# Editing an antibody Fv against Contactin-1

The target is an Ig-like C2-type domain of human Contactin-1: PTFEMNPMKKKILAAKGGRVIIECKPKAAPKPKFSWSKGTEWLVNSSRILIWEDGSLEINNITRNDGGIYTCFAENNRGKANSTGTLV

The starting binder's heavy (HC) and light (LC) chains, each numbered sequentially: VH: QVQLVQSGAEVKKPGASVKVSCKGSGYTFTNYPIHWVRQAPGQRLEWIGEIDPKDGKTKYNQKFKGRVTLTVDISASTAYMELSSLRSEDTAVYYCARLYTPYSDYPGPSIWGQGTLVTVSS VL: DVVMTQSPLSLPVTPGEPASISCRSSQSLLDDKDINLLNWYLQKPGQSPQLLIYGAEFRDSGVPDRFSGSGSGTDFTLKISRVEAEDVGVYYCMQDYDETKTFGQGTKVEIK

Predicted starting complex, target first:
Amino acid sequence: PTFEMNPMKKKILAAKGGRVIIECKPKAAPKPKFSWSKGTEWLVNSSRILIWEDGSLEINNITRNDGGIYTCFAENNRGKANSTGTLV
Amino acid sequence: QVQLVQSGAEVKKPGASVKVSCKGSGYTFTNYPIHWVRQAPGQRLEWIGEIDPKDGKTKYNQKFKGRVTLTVDISASTAYMELSSLRSEDTAVYYCARLYTPYSDYPGPSIWGQGTLVTVSS
Amino acid sequence: DVVMTQSPLSLPVTPGEPASISCRSSQSLLDDKDINLLNWYLQKPGQSPQLLIYGAEFRDSGVPDRFSGSGSGTDFTLKISRVEAEDVGVYYCMQDYDETKTFGQGTKVEIK
């Protein structure tokens, strides 16, 4: 996979109490598996945090504690790639 | 739970070598480089180097190059730091830490071992 | 190597009062994604360092809201809005921009 043409936005803005969807759209064949991290922790699906099959990350009920550095990881049998942005 | 557990304190004579171990648990060991940092009594933290467990590649602080060797045993999920030609100035607490992941430079280290005191005295 | 300079080196505080620690780097720590590669650590007496702030401004998981980081480029500040007894220890800034990682001298925060 590669993010050379489709890197994640450097800064992602969100309002307190709102919802944000962060897209992760690498060029990859075959379709990669996706995972996400925030800071030093891996993100997992919950009622508030959703990782979609297309790679998108959805965060609901935003608080200021959701601010941080987010990284999308894409992997298939051909390789690995990641892309990073900041949620403010 | 993610942990780094280090080997016990060592007392060594000048000119000897010491090998400190750092066992990682609670995570995929090969996904995270292991960093080594030391702290002499009353001094600031000092970065020694790092090793990527996936391929064994190392980076060293030039101050220690030639005396330090970093290795891993993937099957034991354990990293090692060997420091040779010990001097009294090498007396310090030696820490292992995960300073960053091989997939991202962000953030820096968040998980530290408990530290290993190495005392070099005649 | 990137030189990190902290001030003050000793900071006695009264419980409940604010504290502020300055960190300056010899070169910009801002990367090509506009992220400042600066971390703040607390080393409590007899303990290993613990990460407080990464990316100059973001609290690590579990770090209380009274800790905040700010600054960009070469000048950075860590603030504690209301110091508690458990906050005593030595605070270090660390740059992660260069391949050789370097730390500031440390700021010892203690209750007076």

All structures and outcomes here are computed predictions about the interface, not measurements.

## LC arginine 59 to histidine

LC Arg59 hydrogen-bonds to target Asn65 but lies near the like charge of target Arg64. How does histidine fare?

Predicted affinity is lower, so the starting design remains the current lead. The candidate cannot be placed reliably on the target. Arginine's reach may matter more than the repulsion.

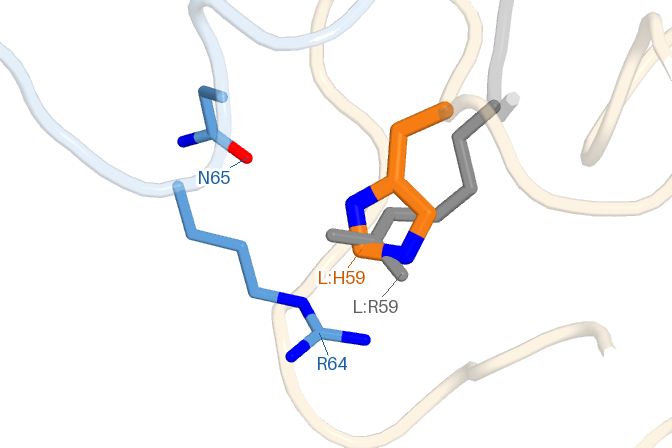
LC arginine 59 to histidine near target Arg64 and Asn65, with the old side chain gray, the new orange and the target blue. Each close-up shows one of several predicted models, with close polar atoms joined by dashes; the discussion ignores those that don't recur across predictions.

## LC serine 61 to threonine

LC Ser61 hydrogen-bonds to target Glu41. What does threonine's extra methyl group do?

Predicted affinity hardly moves, and the edit is dropped. Threonine keeps the bond, so either hydroxyl seems to serve. HC Tyr100 gains a hydrogen bond to target Thr40's backbone, without evident benefit.

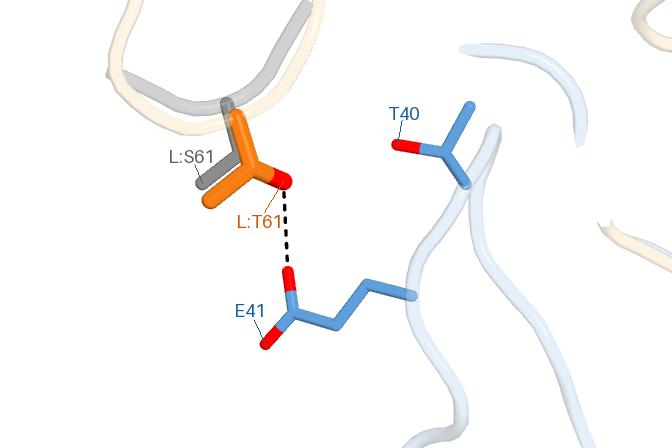
LC serine 61 to threonine beside target Thr40 and Glu41.

## HC tyrosine 32 to proline, HC arginine 98 to glycine, LC phenylalanine 58 to tyrosine

HC Tyr32 hydrogen-bonds to target Trp42, HC Arg98 has no stable target contact, and LC Phe58 rests on target Gly67, Gly68, Ile69 and Thr86. What follows from replacing them together?

Predicted affinity is about the same, and the current lead stays. LC Tyr58 covers the same patch, while HC Pro32 and Gly98 make no lasting contact. HC Thr101 now meets target Ser37, Thr40 and Glu41, perhaps offsetting the lost bond.

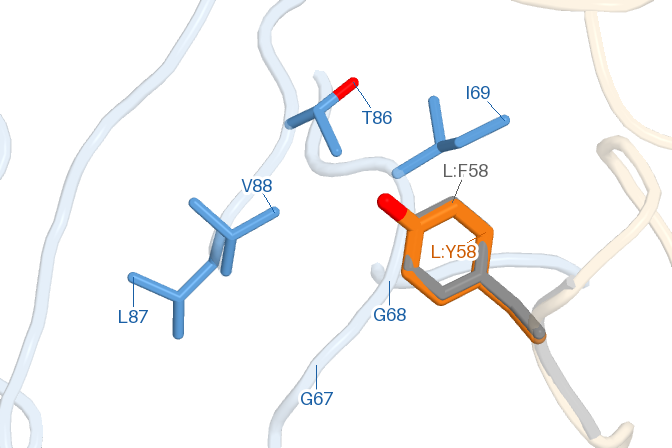
LC phenylalanine 58 to tyrosine beside target Gly67, Gly68, Ile69 and Thr86.

## LC lysine 33 to glutamine, tyrosine 54 to isoleucine, phenylalanine 58 to leucine

LC Lys33 grazes target Lys10 and Thr84. The framework residue LC Tyr54 lies against target Gly39 and Ile69, adjoining LC Phe58's patch. How does a candidate with these three edits compare?

Its predicted affinity is much lower, with no dependable binding geometry, and it is discarded. Flat rings may cover glycine-rich surface better than branched chains do, though no edit is isolated.

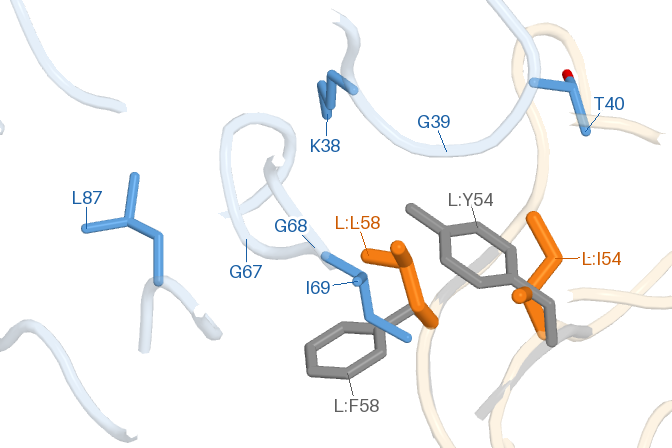
LC phenylalanine 58 to leucine and tyrosine 54 to isoleucine, overlaid on the earlier pose near target Gly39, Gly68 and Ile69.

## HC proline 107 to histidine, LC aspartate 32 to glutamine, LC isoleucine 35 to tyrosine

HC Pro107 sits against target Gly39 and Thr40, LC Asp32 has a backbone hydrogen bond with target Lys10, and LC Ile35 contacts target Ile69. What do larger side chains bring?

They bring much lower predicted affinity and are not kept. Crowding is plausible, but the modelled pose is too uncertain to locate it.

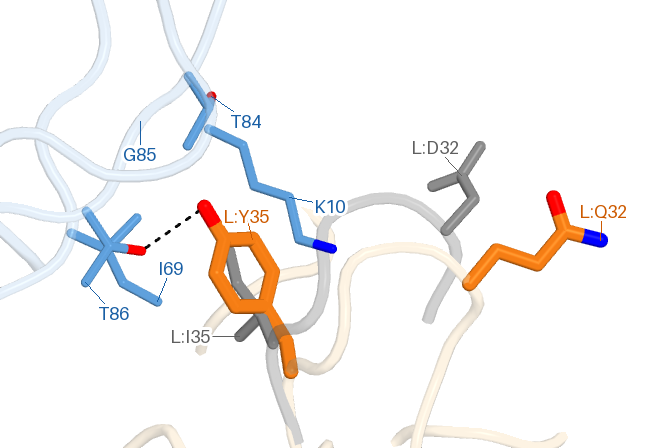
LC isoleucine 35 to tyrosine and aspartate 32 to glutamine near target Lys10 and Ile69.

## HC tyrosine 106 to valine, HC proline 107 to threonine, LC tyrosine 54 to tryptophan

HC Tyr106 leans on target Ile69 and Thr84, while HC Pro107 and LC Tyr54 both meet target Gly39. What happens when this cluster is reshaped?

Predicted affinity is far lower, so the current lead stands. No trustworthy pose emerges. Removing two rings and enlarging another may spoil the fit, but the effects cannot be separated.

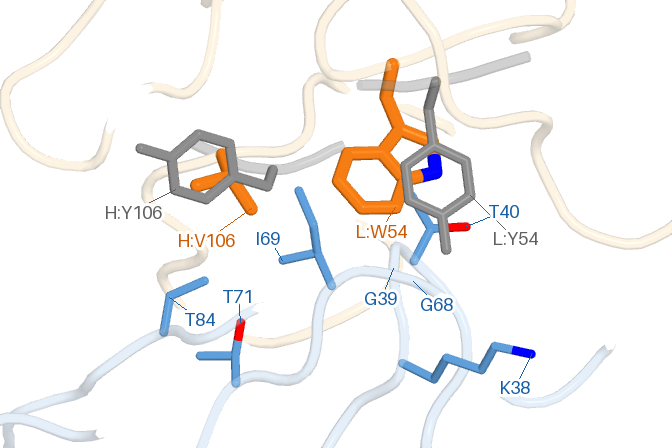
LC tyrosine 54 to tryptophan and HC tyrosine 106 to valine near target Gly39, Ile69 and Thr84.

## HC tyrosine 32 to tryptophan

HC Tyr32, in CDR-H1, hydrogen-bonds to target Trp42. How does a larger ring without the hydroxyl perform?

Predicted affinity is much higher, and this candidate becomes the current lead. HC Trp32 has no persistent target contact, so direct binding does not explain the gain.

The changes appear mostly in CDR-H3. HC Pro102 gains target Ile69 and HC Pro107 gains target Ser37 and Glu41, while HC Tyr103 and Tyr106 lose their packing against target Lys80 and Thr84, respectively. HC Lys54 also escapes the like charge of target Lys80. Tryptophan may reseat the neighboring loop, since the earlier proline candidate lost the same bond without benefit.

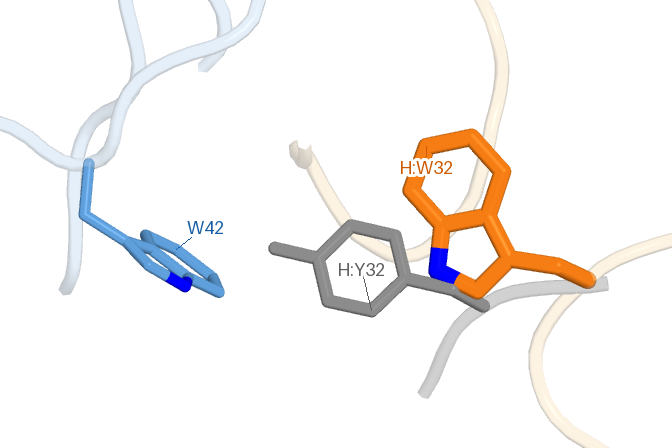
HC tyrosine 32 to tryptophan with target Trp42.

## LC lysine 33 to asparagine

LC Lys33 brushes target Lys10 and Thr84. Does its positive charge matter?

Predicted affinity is essentially unchanged, and the current lead keeps lysine. LC Asn33 only skims target Lys10, suggesting a position too peripheral to contribute much.

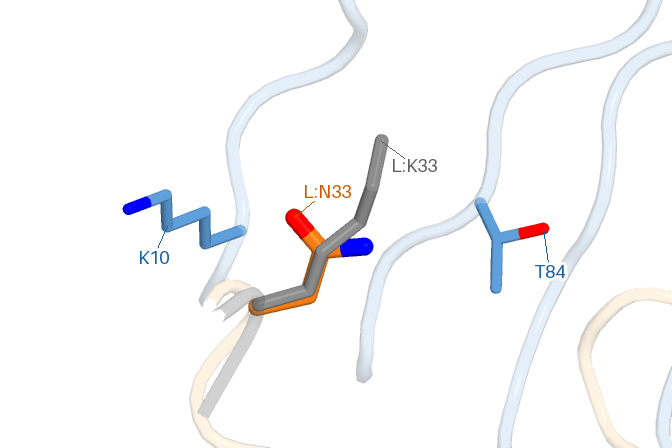
LC lysine 33 to asparagine near target Lys10 and Thr84.

## HC proline 107 to aspartate, HC serine 110 to arginine, LC aspartate 32 to asparagine

HC Pro107 now nestles among target Ser37, Glu41, Trp42 and Phe73. HC Ser110 grazes target Thr40, and LC Asp32 retains its backbone bond with target Lys10. What does redistributing charge here do?

The candidate has much lower predicted affinity and no reliable pose, and is set aside. Aspartate may suit target Glu41 and the nearby aromatic rings poorly, though the other edits could contribute.

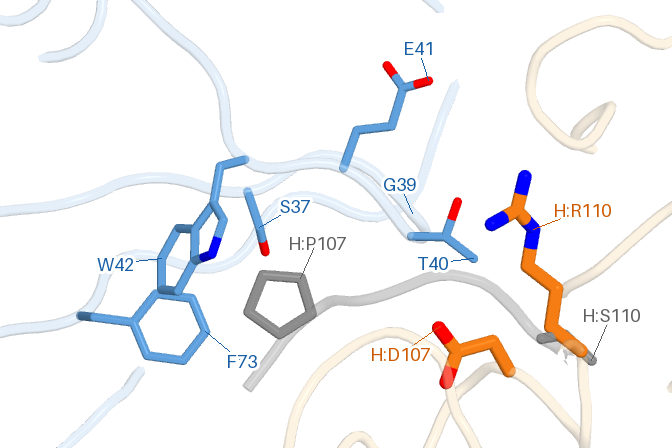
HC proline 107 to aspartate and serine 110 to arginine, overlaid on the earlier pose near target Thr40, Glu41, Trp42 and Phe73.

## HC proline 107 to alanine

What if HC Pro107 alone changes, presenting alanine to target Ser37, Glu41, Trp42 and Phe73?

Predicted affinity is far lower, so proline stays. HC Ala107 merely grazes target Thr40, and the binder shifts. HC Gly108 loses its backbone-to-backbone hydrogen bond with target Thr40, and HC Tyr106 replaces Pro102 on target Ile69. HC Tyr103 bonds to target Lys80, but HC Lys54 again approaches that charge. Proline probably provides both packing and a rigid loop shape.

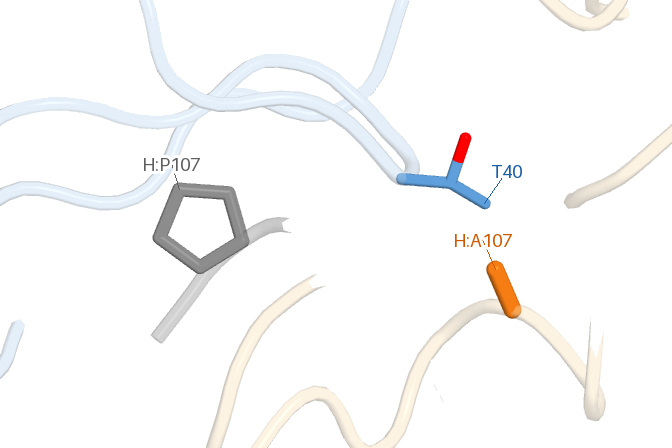
HC proline 107 to alanine near target Thr40, with the old binder overlaid on the new pose.

## HC serine 110 to alanine

HC Ser110 lightly touches target Thr40. What is its hydroxyl worth?

Predicted affinity holds level, and the edit is not adopted. Alanine makes the same faint contact, so the hydroxyl appears dispensable.

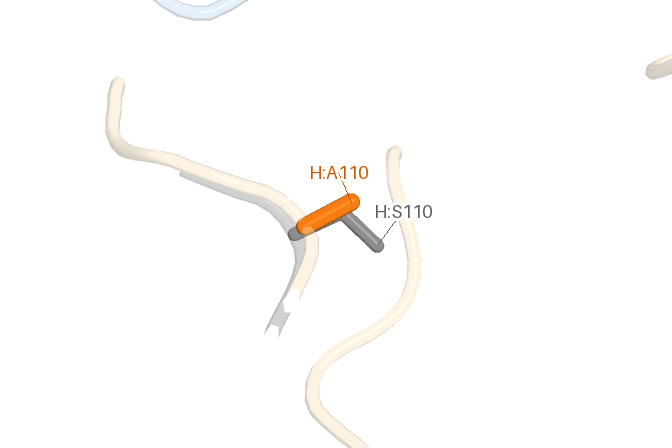
HC serine 110 to alanine, with no target residue close enough to draw.

## HC proline 102 to threonine, LC tyrosine 54 to glutamine, LC aspartate 60 to leucine

HC Pro102 contacts target Ile69, LC Tyr54 covers target Gly39, Gly68 and Ile69, and LC Asp60 hydrogen-bonds to target Thr40. How do these changes in polarity play out?

Predicted affinity ends up much lower, and none is retained. HC Thr102 still meets target Ile69, but LC Gln54 and Leu60 only skim the surface, and LC Ser61 loses its packing against target Glu41. The LC losses seem the likelier cause.

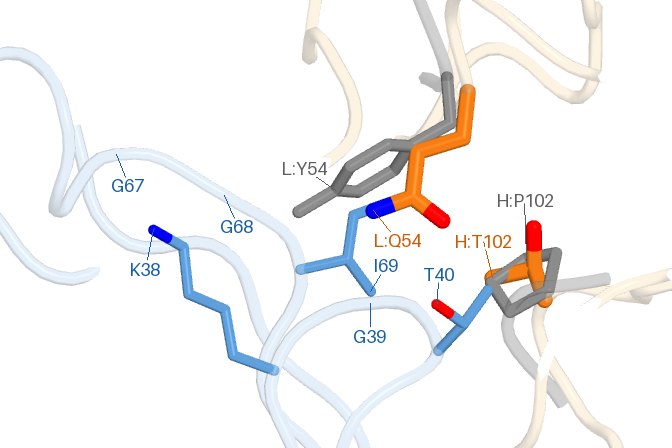
LC tyrosine 54 to glutamine and HC proline 102 to threonine near target Gly39, Gly68 and Ile69.

## HC proline 102 to alanine

HC Pro102 rests against target Ile69. How does alanine compare at this point in the loop?

Predicted affinity is similar, leaving the current lead in place. HC Ala102 makes only glancing contact with target Ile69, Thr71 and Thr84, so close packing here seems optional.

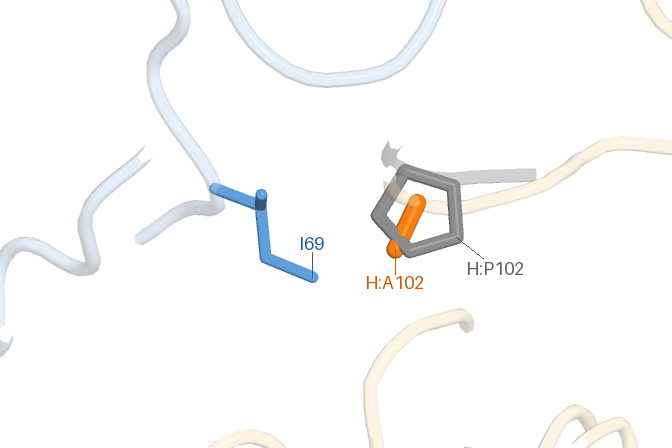
HC proline 102 to alanine beside target Ile69.

## HC tyrosine 106 to glutamate, LC lysine 33 to asparagine, LC aspartate 34 to glutamate

In the current lead, HC Tyr106 hydrogen-bonds to target Lys80, while LC Lys33 and Asp34 both brush target Lys10. What comes of a more negative binding surface?

Predicted affinity is higher, and all three edits enter the current lead. LC Glu34 lies against target Lys11 and forms a backbone hydrogen bond with it. HC Glu106 only grazes target Trp42 and Phe73, and LC Asn33 remains peripheral. The longer reach of LC Glu34 is a plausible reason, as LC Asn33 alone changed little, but neither glutamate is tested separately.

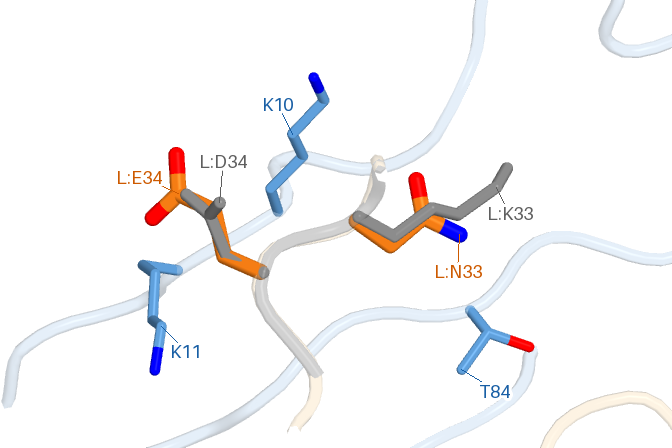
LC aspartate 34 to glutamate and lysine 33 to asparagine near target Lys10, Lys11 and Thr84.

## LC tyrosine 54 to aspartate, phenylalanine 58 to tyrosine, serine 61 to arginine

LC Tyr54 and Phe58 cover target Ile69 and nearby glycines, while LC Ser61 bonds to and rests against target Glu41. What do two charges and an added hydroxyl change?

Predicted affinity is much lower, the pose is unresolved, and the candidate is dropped. LC Tyr58 was tolerated in an earlier combination, so suspicion falls on aspartate beside nonpolar target Ile69, or on arginine's bulk.

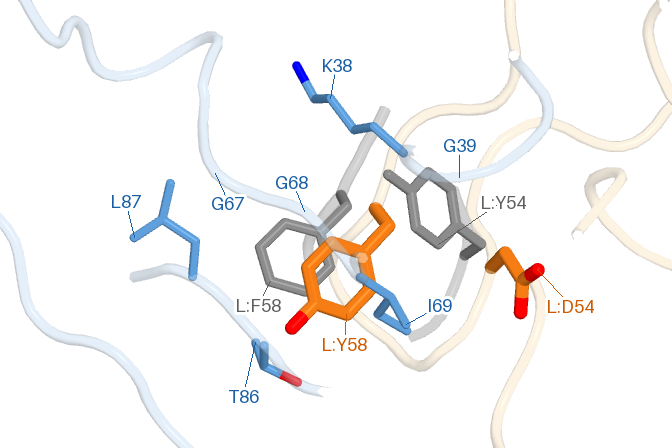
LC phenylalanine 58 to tyrosine and tyrosine 54 to aspartate, overlaid on the earlier pose near target Gly39, Gly68, Ile69 and Thr86.

## What the predictions favor

The best design carries HC tyrosine 32 to tryptophan, HC tyrosine 106 to glutamate, LC lysine 33 to asparagine and LC aspartate 34 to glutamate. Its predicted affinity is much higher than the starting design's, and its interface is modelled with moderate confidence.

Its sequence: VH: QVQLVQSGAEVKKPGASVKVSCKGSGYTFTNWPIHWVRQAPGQRLEWIGEIDPKDGKTKYNQKFKGRVTLTVDISASTAYMELSSLRSEDTAVYYCARLYTPYSDEPGPSIWGQGTLVTVSS VL: DVVMTQSPLSLPVTPGEPASISCRSSQSLLDDNEINLLNWYLQKPGQSPQLLIYGAEFRDSGVPDRFSGSGSGTDFTLKISRVEAEDVGVYYCMQDYDETKTFGQGTKVEIK

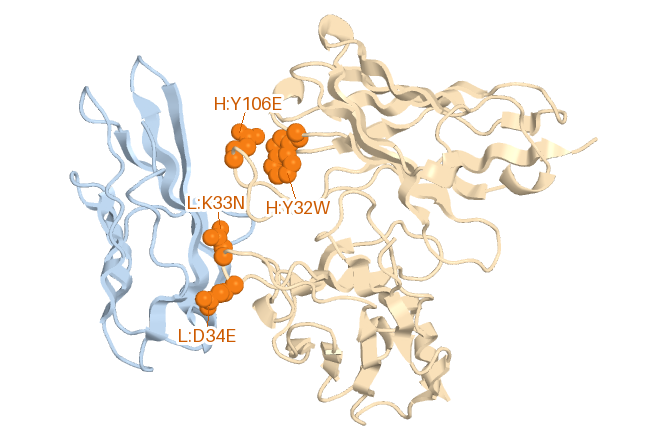
The whole final complex, with the target pale blue, the binder pale orange and the changed side chains as orange spheres.

The predictions favor proline at HC 107, seated against target Ser37, Thr40, Glu41, Trp42 and Phe73, with HC Gly108 bonding to target Thr40's backbone. They also favor tryptophan at HC 32, apparently as indirect support.

Around target Ile69, the preferred designs keep the flat rings of LC Tyr54 and Phe58 alongside nonpolar LC Ile35. Polar contacts complete the site: LC Asp32 and Glu34 with target Lys10 and Lys11, LC Arg59 with target Asn65, LC Asp60 with target Thr40, and a small hydroxyl side chain at LC 61 with target Glu41. HC 102 and 110 tolerate alanine, and LC 33 tolerates asparagine.

The predictions disfavor replacing HC Pro107 or putting histidine at LC 59. They also caution against replacing LC Tyr54, though that evidence comes only from combined edits.